Engineer: The target is peptidoglycan-recognition protein 3-like isoform X1 from Macrosteles quadrilineatus, possibly just one domain of it.

Its sequence is: MFRRNNVNEDTSEEFAIIPRFEWSGTKIELYETKDLPIRPATIVYAASTHTGPCFDPLFCEGTLRFLQHKHFSRFPTDIRFNFMIGGDGRVYEGRGWMTPPRLAAFAVADAMRSILIGFVGMYKEDQLPDEMCSAANKLIEYGKRNNYIEQNCLYKSITDFTDKVGTPNPAEAKFVF

Our starting minibinder, 65 residues long, is: MAEELREEIEEQIEELSPSDRAFFEEVRSDIRSRSRQSLTRLYRLFKNLLEFLASDDDDDDDDDD

The two are predicted to dock like this:
């Protein structure tokens, strides 16, 4: 059963985003940037985190804190994803809606108009578990309903969903929402 | 069994860089202060993270740059 922290009764779907403070520890501060992203975002990027999967709050919290630590060692200091989805089917807040993601060099030009969703684990496009797909669809639907994501947004996958390092494949996301 | 896992994991942590070691020390301290997590589950988490850290060192590429 998912926790209900910020549920709105408008749609009656039980959807909640786990706020950053619940997983990131006690003293993680974000630098505000003066460069606001373009919203609604016209691109949704999907990527694996390239860690082990997580299936409960302890492992998801630990894994997300580790990813933040790894990403924190490089400026700017924050986990690179706007939102992360665990194998537990929960959605975790990363950079949130109003901060651009940190995209790989081949996609950096898209950052200001993108939302990056990180899927905790290592997944190929056709291997994403149903629970995680469902969570992504609910997050995206929420984003479209609230004008954070464009209705006709483009979906793209970063190379970590398709094949090996090297030739990026940013043009298409193959998973179905 | 829990003690053997703990000893193995602590030995690996001791060999990490100061930054990575401090990360594991911080997570351990934070989780123990909450007192609701079993020590065995904590060290299973650490084992998973150490496995990723070792693999990621070989990949040593920064896609953001």
């Amino acid at each position: 059963m998912f926790r209900r922290n910020n549920v709105n009764e408008d749609t009656s779907e039980e959807f909640a985003i786990i706020p950053r403070f619940e997983w990131s520890g006690t003293k993680i501060e974000l630098y505000e940037t003066k460069d606001l992203p373009i919203r609604p975002a016209t691109i949704v990027y999907a990527a694996s985190t390239h860690t082990g999967p997580c299936f409960d709050p302890l492992f998801c919290e630990g894994t997300l804190r580790f990813l933040q630590h790894k990403h924190f060692s490089r400026f700017p200091t924050d986990i690179r994803f706007n939102f992360m989805i665990g194998g537990d089917g929960r959605v975790y807040e990363g950079r949130g809606w109003m901060t651009p993601p940190r995209l790989a060099a081949f996609a950096v030009a898209d950052a200001m108009r993108s939302i990056l969703i990180g899927f905790v684990g290592m997944y190929k496009e056709d291997q994403l578990p149903d629970e995680m797909c469902s969570a992504a669809n609910k997050l995206i639907e929420y984003g479209k309903r609230n004008n954070y994501i464009e209705q006709n947004c483009l979906y793209k996958s970063i190379t970590d969903f398709t094949d090996k390092v090297g030739t990026p494949n940013p043009a298409e996301a193959k998973f179905v929402f | 069994m829990a003690e053997e896992l703990r000893e193995e994991i602590e030995e690996q942590i001791e060999e990490l860089s100061p930054s990575d070691r401090a990360f594991f020390e911080e997570v351990r301290s934070d989780i123990r202060s909450r007192s609701r997590q079993s020590l065995t589950r904590l060290y299973r988490l650490f084992k998973n993270l150490l496995e990723f850290l070792a693999s990621d060192d070989d990949d040593d590429d920064d896609d953001d740059d």

Where does it sit?

Analyst: Against a helical stretch of the target carrying Leu58, Phe59, Arg65, Phe66 and His69, beside loop residues His50, Thr51 and Asp56. The binder presents its second and third helices, followed by an acidic tail. Every structure and binding effect here is a computed judgment, not a measurement.

Engineer: Would swapping in D20E, F23Q, F52A and D63N likely compromise the binder's hold?

Analyst: Yes, severely: no reliable pose is predicted. In the starting design, Asp20 hydrogen-bonds to target His69, and Phe23 rests on target Arg65, Phe66 and His69. Phe52 covers target His50, Thr51 and Phe66, while tail residue Asp63 only grazes the surface. Removing both aromatic rings plausibly costs too much packing, though no single swap can be blamed.

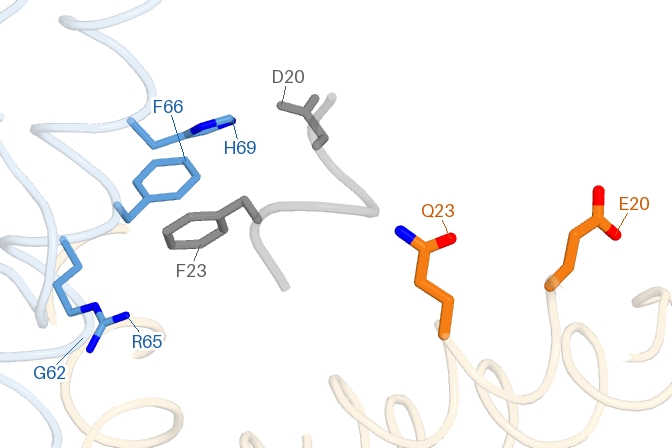
F23Q and D20E laid onto the earlier pose, with old side chains gray, new ones orange, and target Arg65, Phe66 and His69 blue. Here and below, any dashes link polar atoms that lie close in one sampled model; only those that persist from model to model count as bonds in the text.

Engineer: Do R41E and E51R render the binder less effective?

Analyst: No, it is predicted to be more effective. In helix 3, Arg41 gives up a salt bridge to target Asp56 and packing on Leu58, and Glu41 lies against target Phe59 instead. Position 51 has no lasting contact either way. The pose shifts: Phe24 and Val27 reach target Phe66, and Arg34 reaches target Leu58, while Leu45 leaves target Gly62 and Phe52 leaves target Phe66. Better seating of helix 2 may explain the gain. This mutant becomes the current lead.

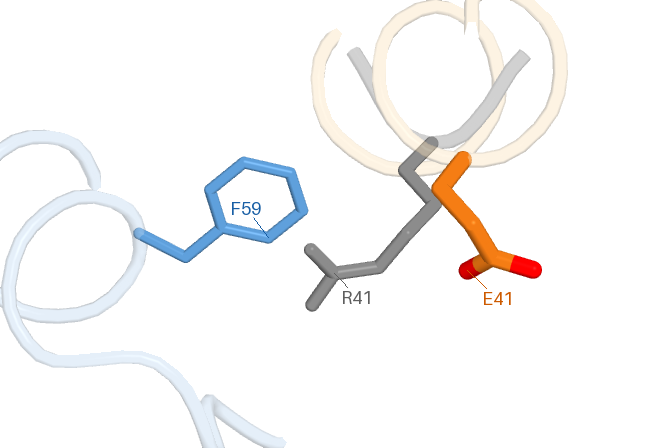
R41E near target Phe59, with the old binder laid onto the new pose.

Engineer: Is the E26Y mutant expected to keep, gain or lose binding?

Analyst: It is likely to lose a great deal, with no dependable pose. Glu26, in helix 2, has no stable contact with the target, so the contacts don't explain this. The lead stays.

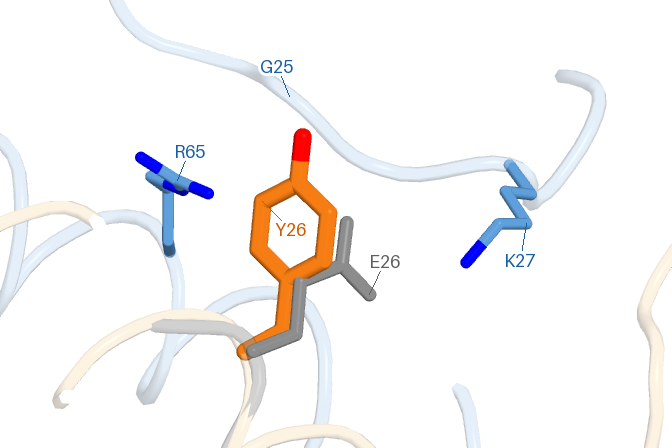
E26Y laid onto the earlier pose, near target Gly25, Lys27 and Arg65.

Engineer: Is binding enhanced by F23N, F24D, D30Y and F52Y?

Analyst: No, predicted binding falls sharply, and the pose becomes uncertain. In the lead, Phe23 and Phe24 both press on target Phe66, Asp30 pairs with target Arg65, and Phe52 lies against target His50, Thr51, Leu67 and Lys70. Small polar side chains probably cover Phe66 poorly, but the lost salt bridge or the added hydroxyl at 52 could also matter.

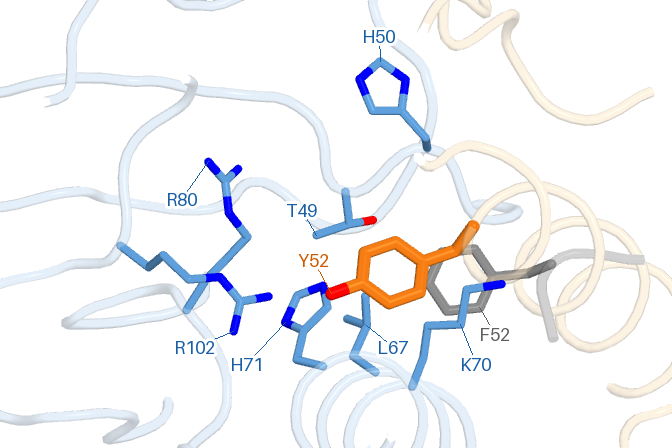
F52Y laid onto the earlier pose, near target His50, Leu67 and Lys70.

Engineer: Would S19D likely weaken the hold?

Analyst: Unlikely; the hold is predicted to tighten. Ser19, in helix 2, has no regular partner, whereas Asp19 brushes target His69, and Val27 gains packing on target Arg65. Aspartate near a helix's start can stabilize it, which might help more than so faint a contact. This is now the current lead.

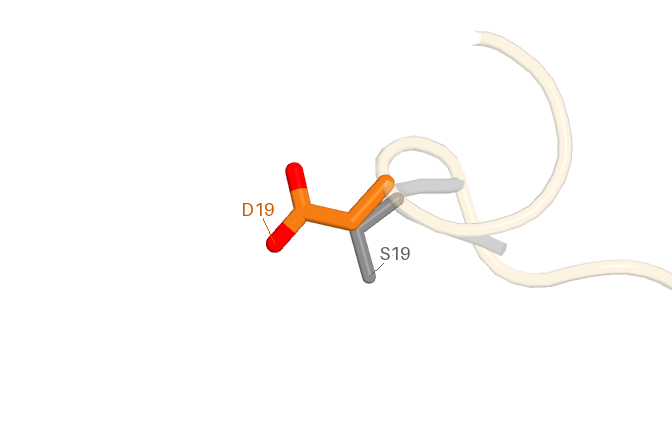
S19D, with no target residue close enough to be drawn.

Engineer: Do D30E and L49Q make the binder less effective?

Analyst: Yes, far less by prediction, with no convincing pose. Asp30 forms a salt bridge with target Arg65, close to the target's like-charged Glu61. Leu49, in helix 3, packs against target Thr63 and Phe66. In this setting, a polar amide may leave that patch poorly covered, although the longer acid could contribute too.

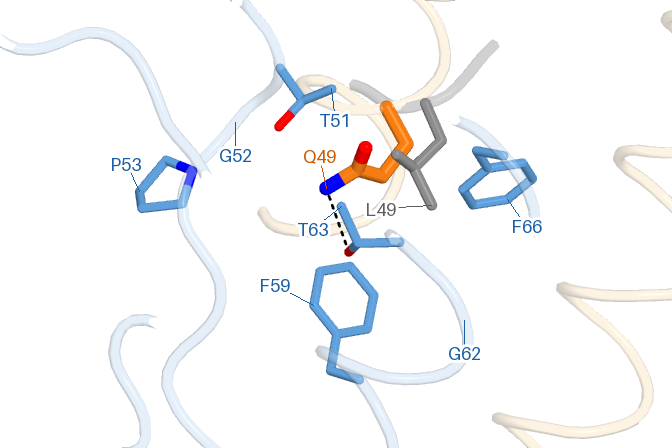
L49Q near target Phe59, Thr63 and Phe66.

Engineer: With F52H and D60L, should binding hold, rise or fall?

Analyst: It is expected to fall. His52 keeps the contacts with target Thr51, Leu67 and Lys70 and hydrogen-bonds to the backbone of target His50. But it misses target Phe66, which Phe52 touches again in the current lead. In the tail, Leu60 trades salt bridges with target Arg80 and Arg102 for packing on Arg80. Gln37's packing on target Asp56 and Ser55's bond to target Lys70 also go. The new bond apparently cannot repay these losses.

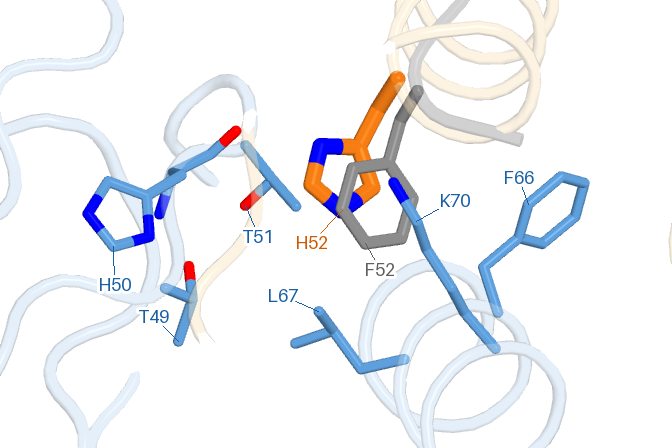
F52H among target His50, Thr51, Phe66, Leu67 and Lys70.

Engineer: Do F23Y, R34I, L45N and D61T improve binding?

Analyst: No, it is predicted to drop steeply, leaving no trustworthy pose. Phe23's ring gains a hydroxyl, and isoleucine cannot reproduce Arg34's salt bridge to target Glu61. Polar asparagine replaces Leu45 against target Phe59. Asp61 contacts target Arg74 and Ala104 from the tail. With so much disturbed, the cause is unresolved.

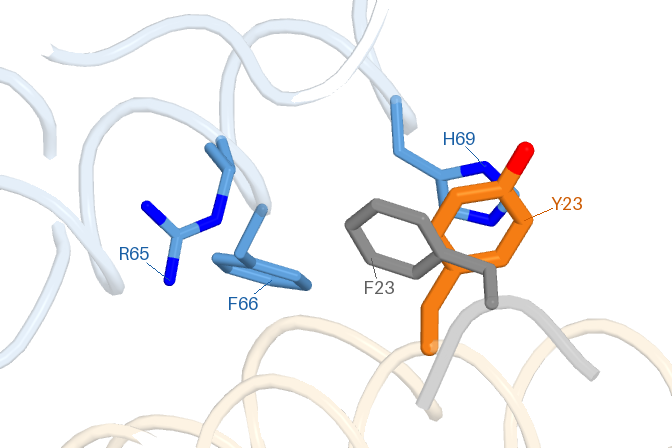
F23Y beside target Arg65, Phe66 and His69.

Engineer: Would F23H with L45E likely compromise the hold?

Analyst: Yes, badly, and the prediction settles on no clear pose. Phe23 packs on target Arg65, Phe66 and His69, and Leu45 on target Phe59. A more polar ring and a carboxylate probably make poor partners for those aromatic surfaces, since burying them means shedding water.

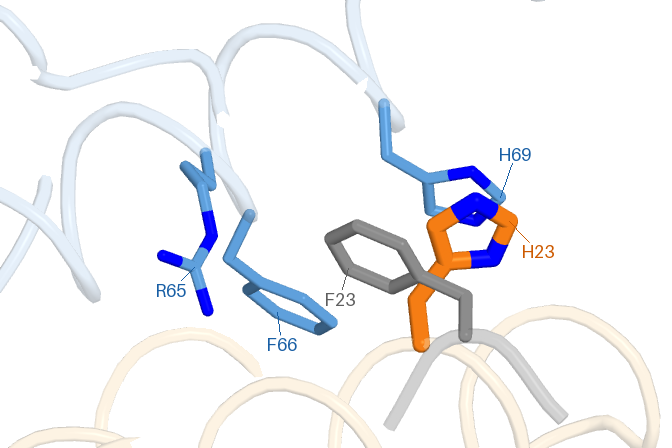
F23H beside target Arg65, Phe66 and His69.

Engineer: Do F23I, L45V, L49V and D60A leave the binder less effective?

Analyst: Yes, much less in the prediction, though a pose survives. Ile23 keeps target Phe66 and His69 but loses Arg65. Val45 still meets target Phe59, and Val49 keeps target Phe66 but loses Thr63. Ala60 drops the tail's salt bridges at that position, and Arg34 parts from target Glu61 as helix 2's contacts rearrange. This suggests that being hydrophobic is insufficient, and that reach and shape matter too.

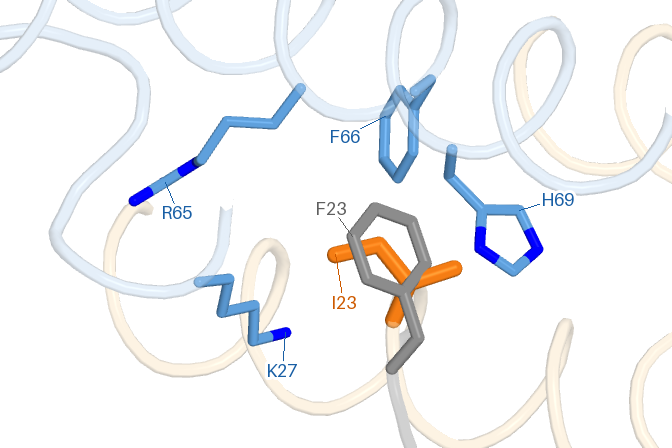
F23I near target Arg65, Phe66 and His69.

Engineer: Is the mutant with D20E and L49K likely to keep, gain or lose binding?

Analyst: Likely to lose it heavily, with no firm pose. Lengthening Asp20 may upset its hydrogen bond to target His69. Lysine puts a charge where Leu49 meets target Thr63 and Phe66, with no acidic partner among those contacts. Either could be responsible.

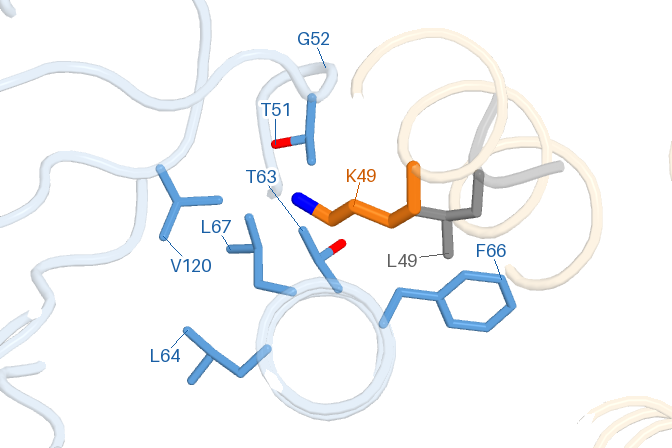
L49K laid onto the earlier pose, near target Thr63, Phe66 and Leu67.

Engineer: Is binding enhanced by D63N and D64Q?

Analyst: No, predicted binding is essentially unaltered. Asp63 only skims target Ala105, and Asp64 and both new amides have no persistent partner. Asp62 picks up target Ala104. These charges near the tail's tip seem dispensable, and the lead is unchanged.

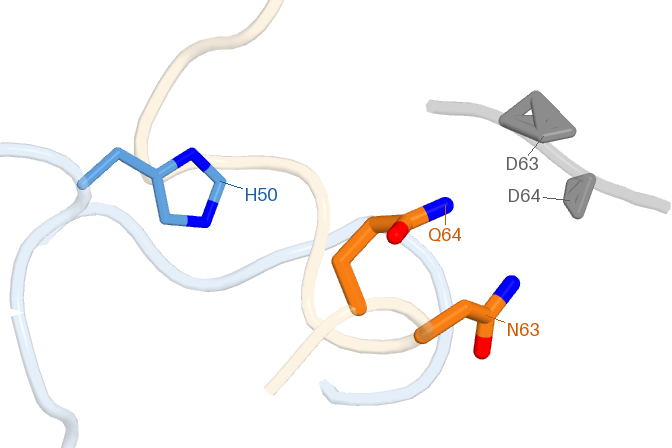
D63N and D64Q with target His50, the old binder laid onto the new pose.

Engineer: Would E25L, D30E, L45W and L49Q likely loosen the hold?

Analyst: Unlikely; the modelled hold tightens. Where Leu45 touches only target Phe59, Trp45 spans Phe59, Gly62 and Phe66, and hydrogen-bonds to target Thr63 and the Phe59 backbone. Glycine's lack of a side chain plausibly leaves room for the large ring. Gln49 keeps target Phe66 but releases Thr63. Glu30 retains the bridge to target Arg65 without the close approach to Glu61, and position 25 stays out of contact.

D30E and L49Q fare badly as a pair, so the added swaps evidently change their context. Tryptophan taking over Thr63 is a reasonable explanation, but it isn't isolated from E25L. All four carry forward in the current lead.

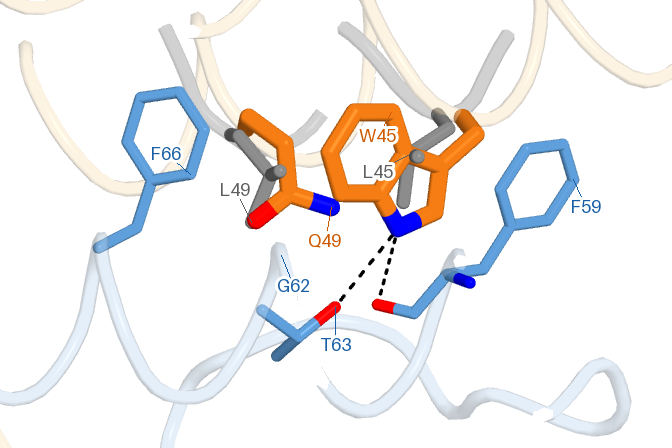
L45W and L49Q against target Phe59, Gly62, Thr63 and Phe66.

Engineer: Do Q37R and D61K render the binder less effective?

Analyst: Yes, predicted binding is weaker. Gln37, in the loop between helices 2 and 3, hydrogen-bonds to target Asp56 and packs on Asp56 and Phe59. Arg37 keeps the packing and makes a salt bridge instead, but Trp45 loses its bond to the target's Phe59 backbone. Position 61 makes only glancing contact either way.

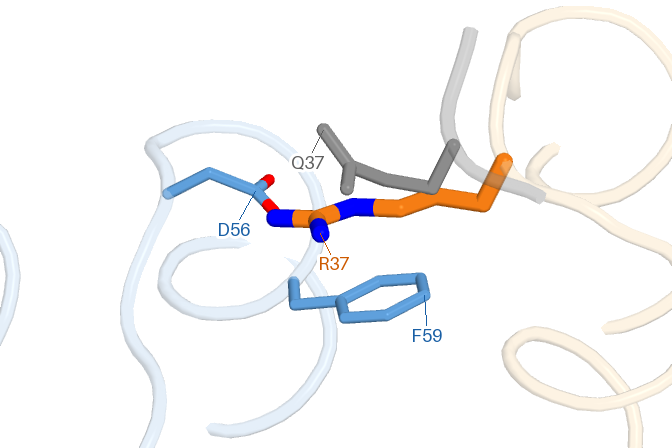
Q37R beside target Asp56 and Phe59.

Engineer: With S33A and D61K, is binding expected to stay, strengthen or weaken?

Analyst: It is expected to stay about level, so the lead stands. Neither serine nor alanine at 33, in helix 2, engages the target, and Lys61 grazes target His50 much as Asp61 does. The charge reversal appears tolerated, which points toward Q37R in the previous mutant.

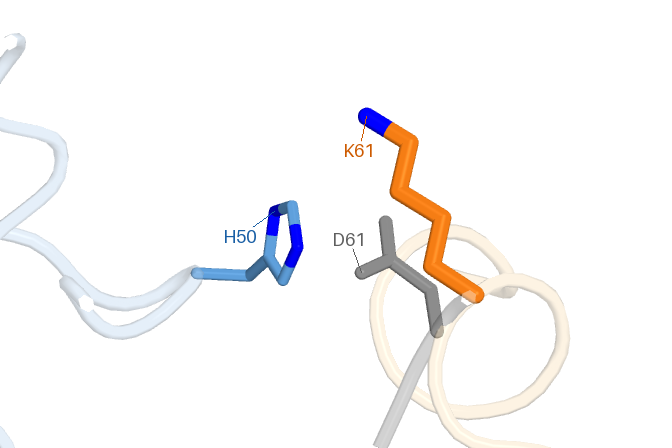
D61K near target His50.

Engineer: Does Q37R alone enhance binding?

Analyst: No, predicted binding is diminished. Arg37 again bridges to target Asp56, and Trp45 again loses its bond to the target's Phe59 backbone. In the tail, Asp58 loses target Arg74 while Asp59 gains target His50. The longer arginine may unsettle the fit around Phe59, outweighing the attractive charge pair.

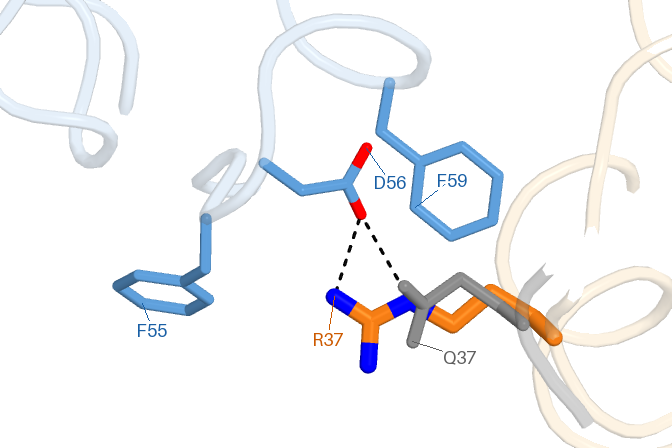
Q37R near target Phe55, Asp56 and Phe59.

Engineer: Would D57A likely compromise the hold?

Analyst: Unlikely; the predicted hold stays about the same. Alanine gives up Asp57's packing on target His50, while Asp62 finds a salt bridge with target Arg102. The tail seems able to exchange one contact for another. The swap isn't carried forward.

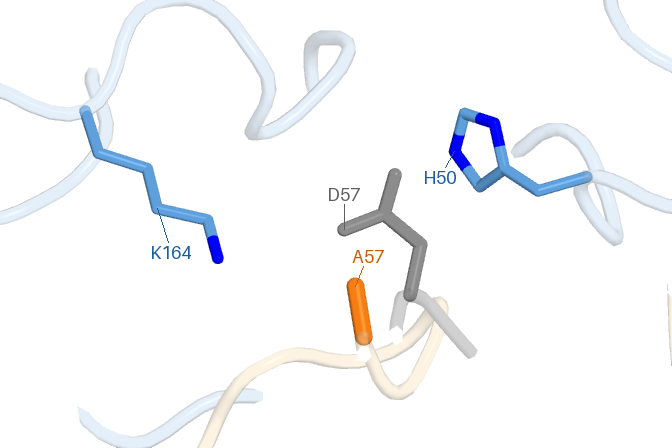
D57A near target His50 and Lys164.

Engineer: Do F24I, I31Y, W45L and D62W make the binder less effective?

Analyst: Yes, drastically by prediction, with no credible pose. Phe24's ring leaves target Phe66, a bulkier tyrosine replaces Ile31 against target Leu58 and Phe59, and leucine cannot make Trp45's side-chain hydrogen bonds. Asp62 has only marginal contact to lose. Restoring Leu45 beside Gln49 echoes the earlier loss with D30E and L49Q, though the other swaps could matter as much.

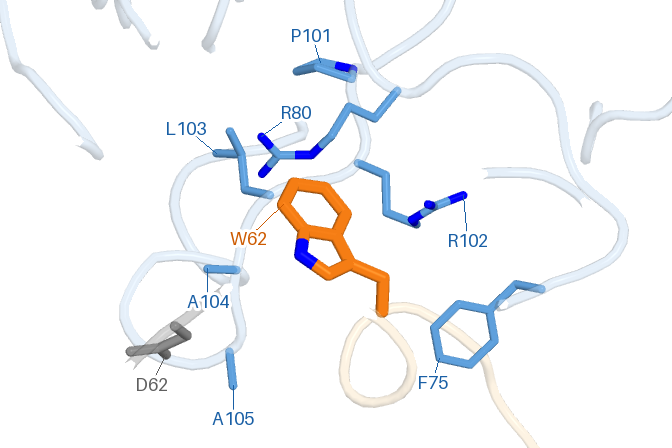
D62W laid onto the earlier pose, near target Arg102, Ala104 and Ala105.

Engineer: Which design comes out best overall?

Analyst: The one carrying S19D, E25L, D30E, R41E, L45W, L49Q and E51R. It has a confidently modelled interface and is predicted to bind far better than the start.

Its sequence is: MAEELREEIEEQIEELSPDDRAFFLEVRSEIRSRSRQSLTELYRWFKNQLRFLASDDDDDDDDDD

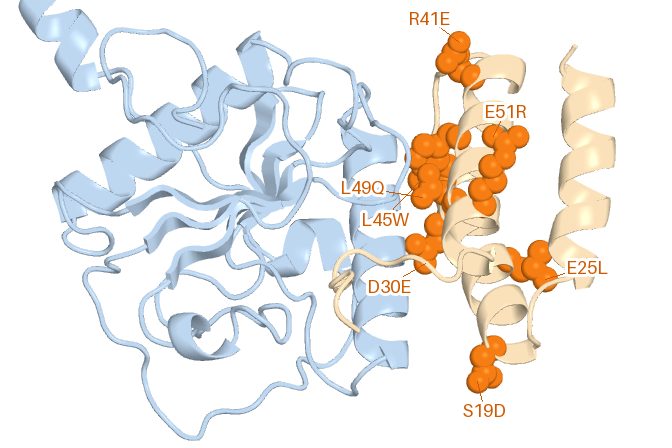
The final complex, with the target pale blue, the binder pale orange, and side chains that differ from the start as orange spheres.

Engineer: What does this target want from a binder?

Analyst: The predictions favor broad hydrophobic coverage of target Phe66 and Phe59. That means phenylalanines at binder positions 23, 24 and 52, supported by Val27, Ile31, Leu42 and Leu53, and tryptophan at 45 for both packing and hydrogen bonding. Around that core, they favor Asp20 facing target His69, an acid at 30 facing target Arg65, and neutral Gln37 facing target Asp56.

They disfavor Arg37 and Tyr26, each tried alone. Mutants that replace those phenylalanines, or put small or polar residues at 45, are also predicted to bind worse, though always with other swaps present. Glutamine at 49 is favored only in the combination containing Trp45. Tail positions 57, 61, 63 and 64 look tolerant, so the predictions put the priority on preserving the fit over the target's aromatic patch.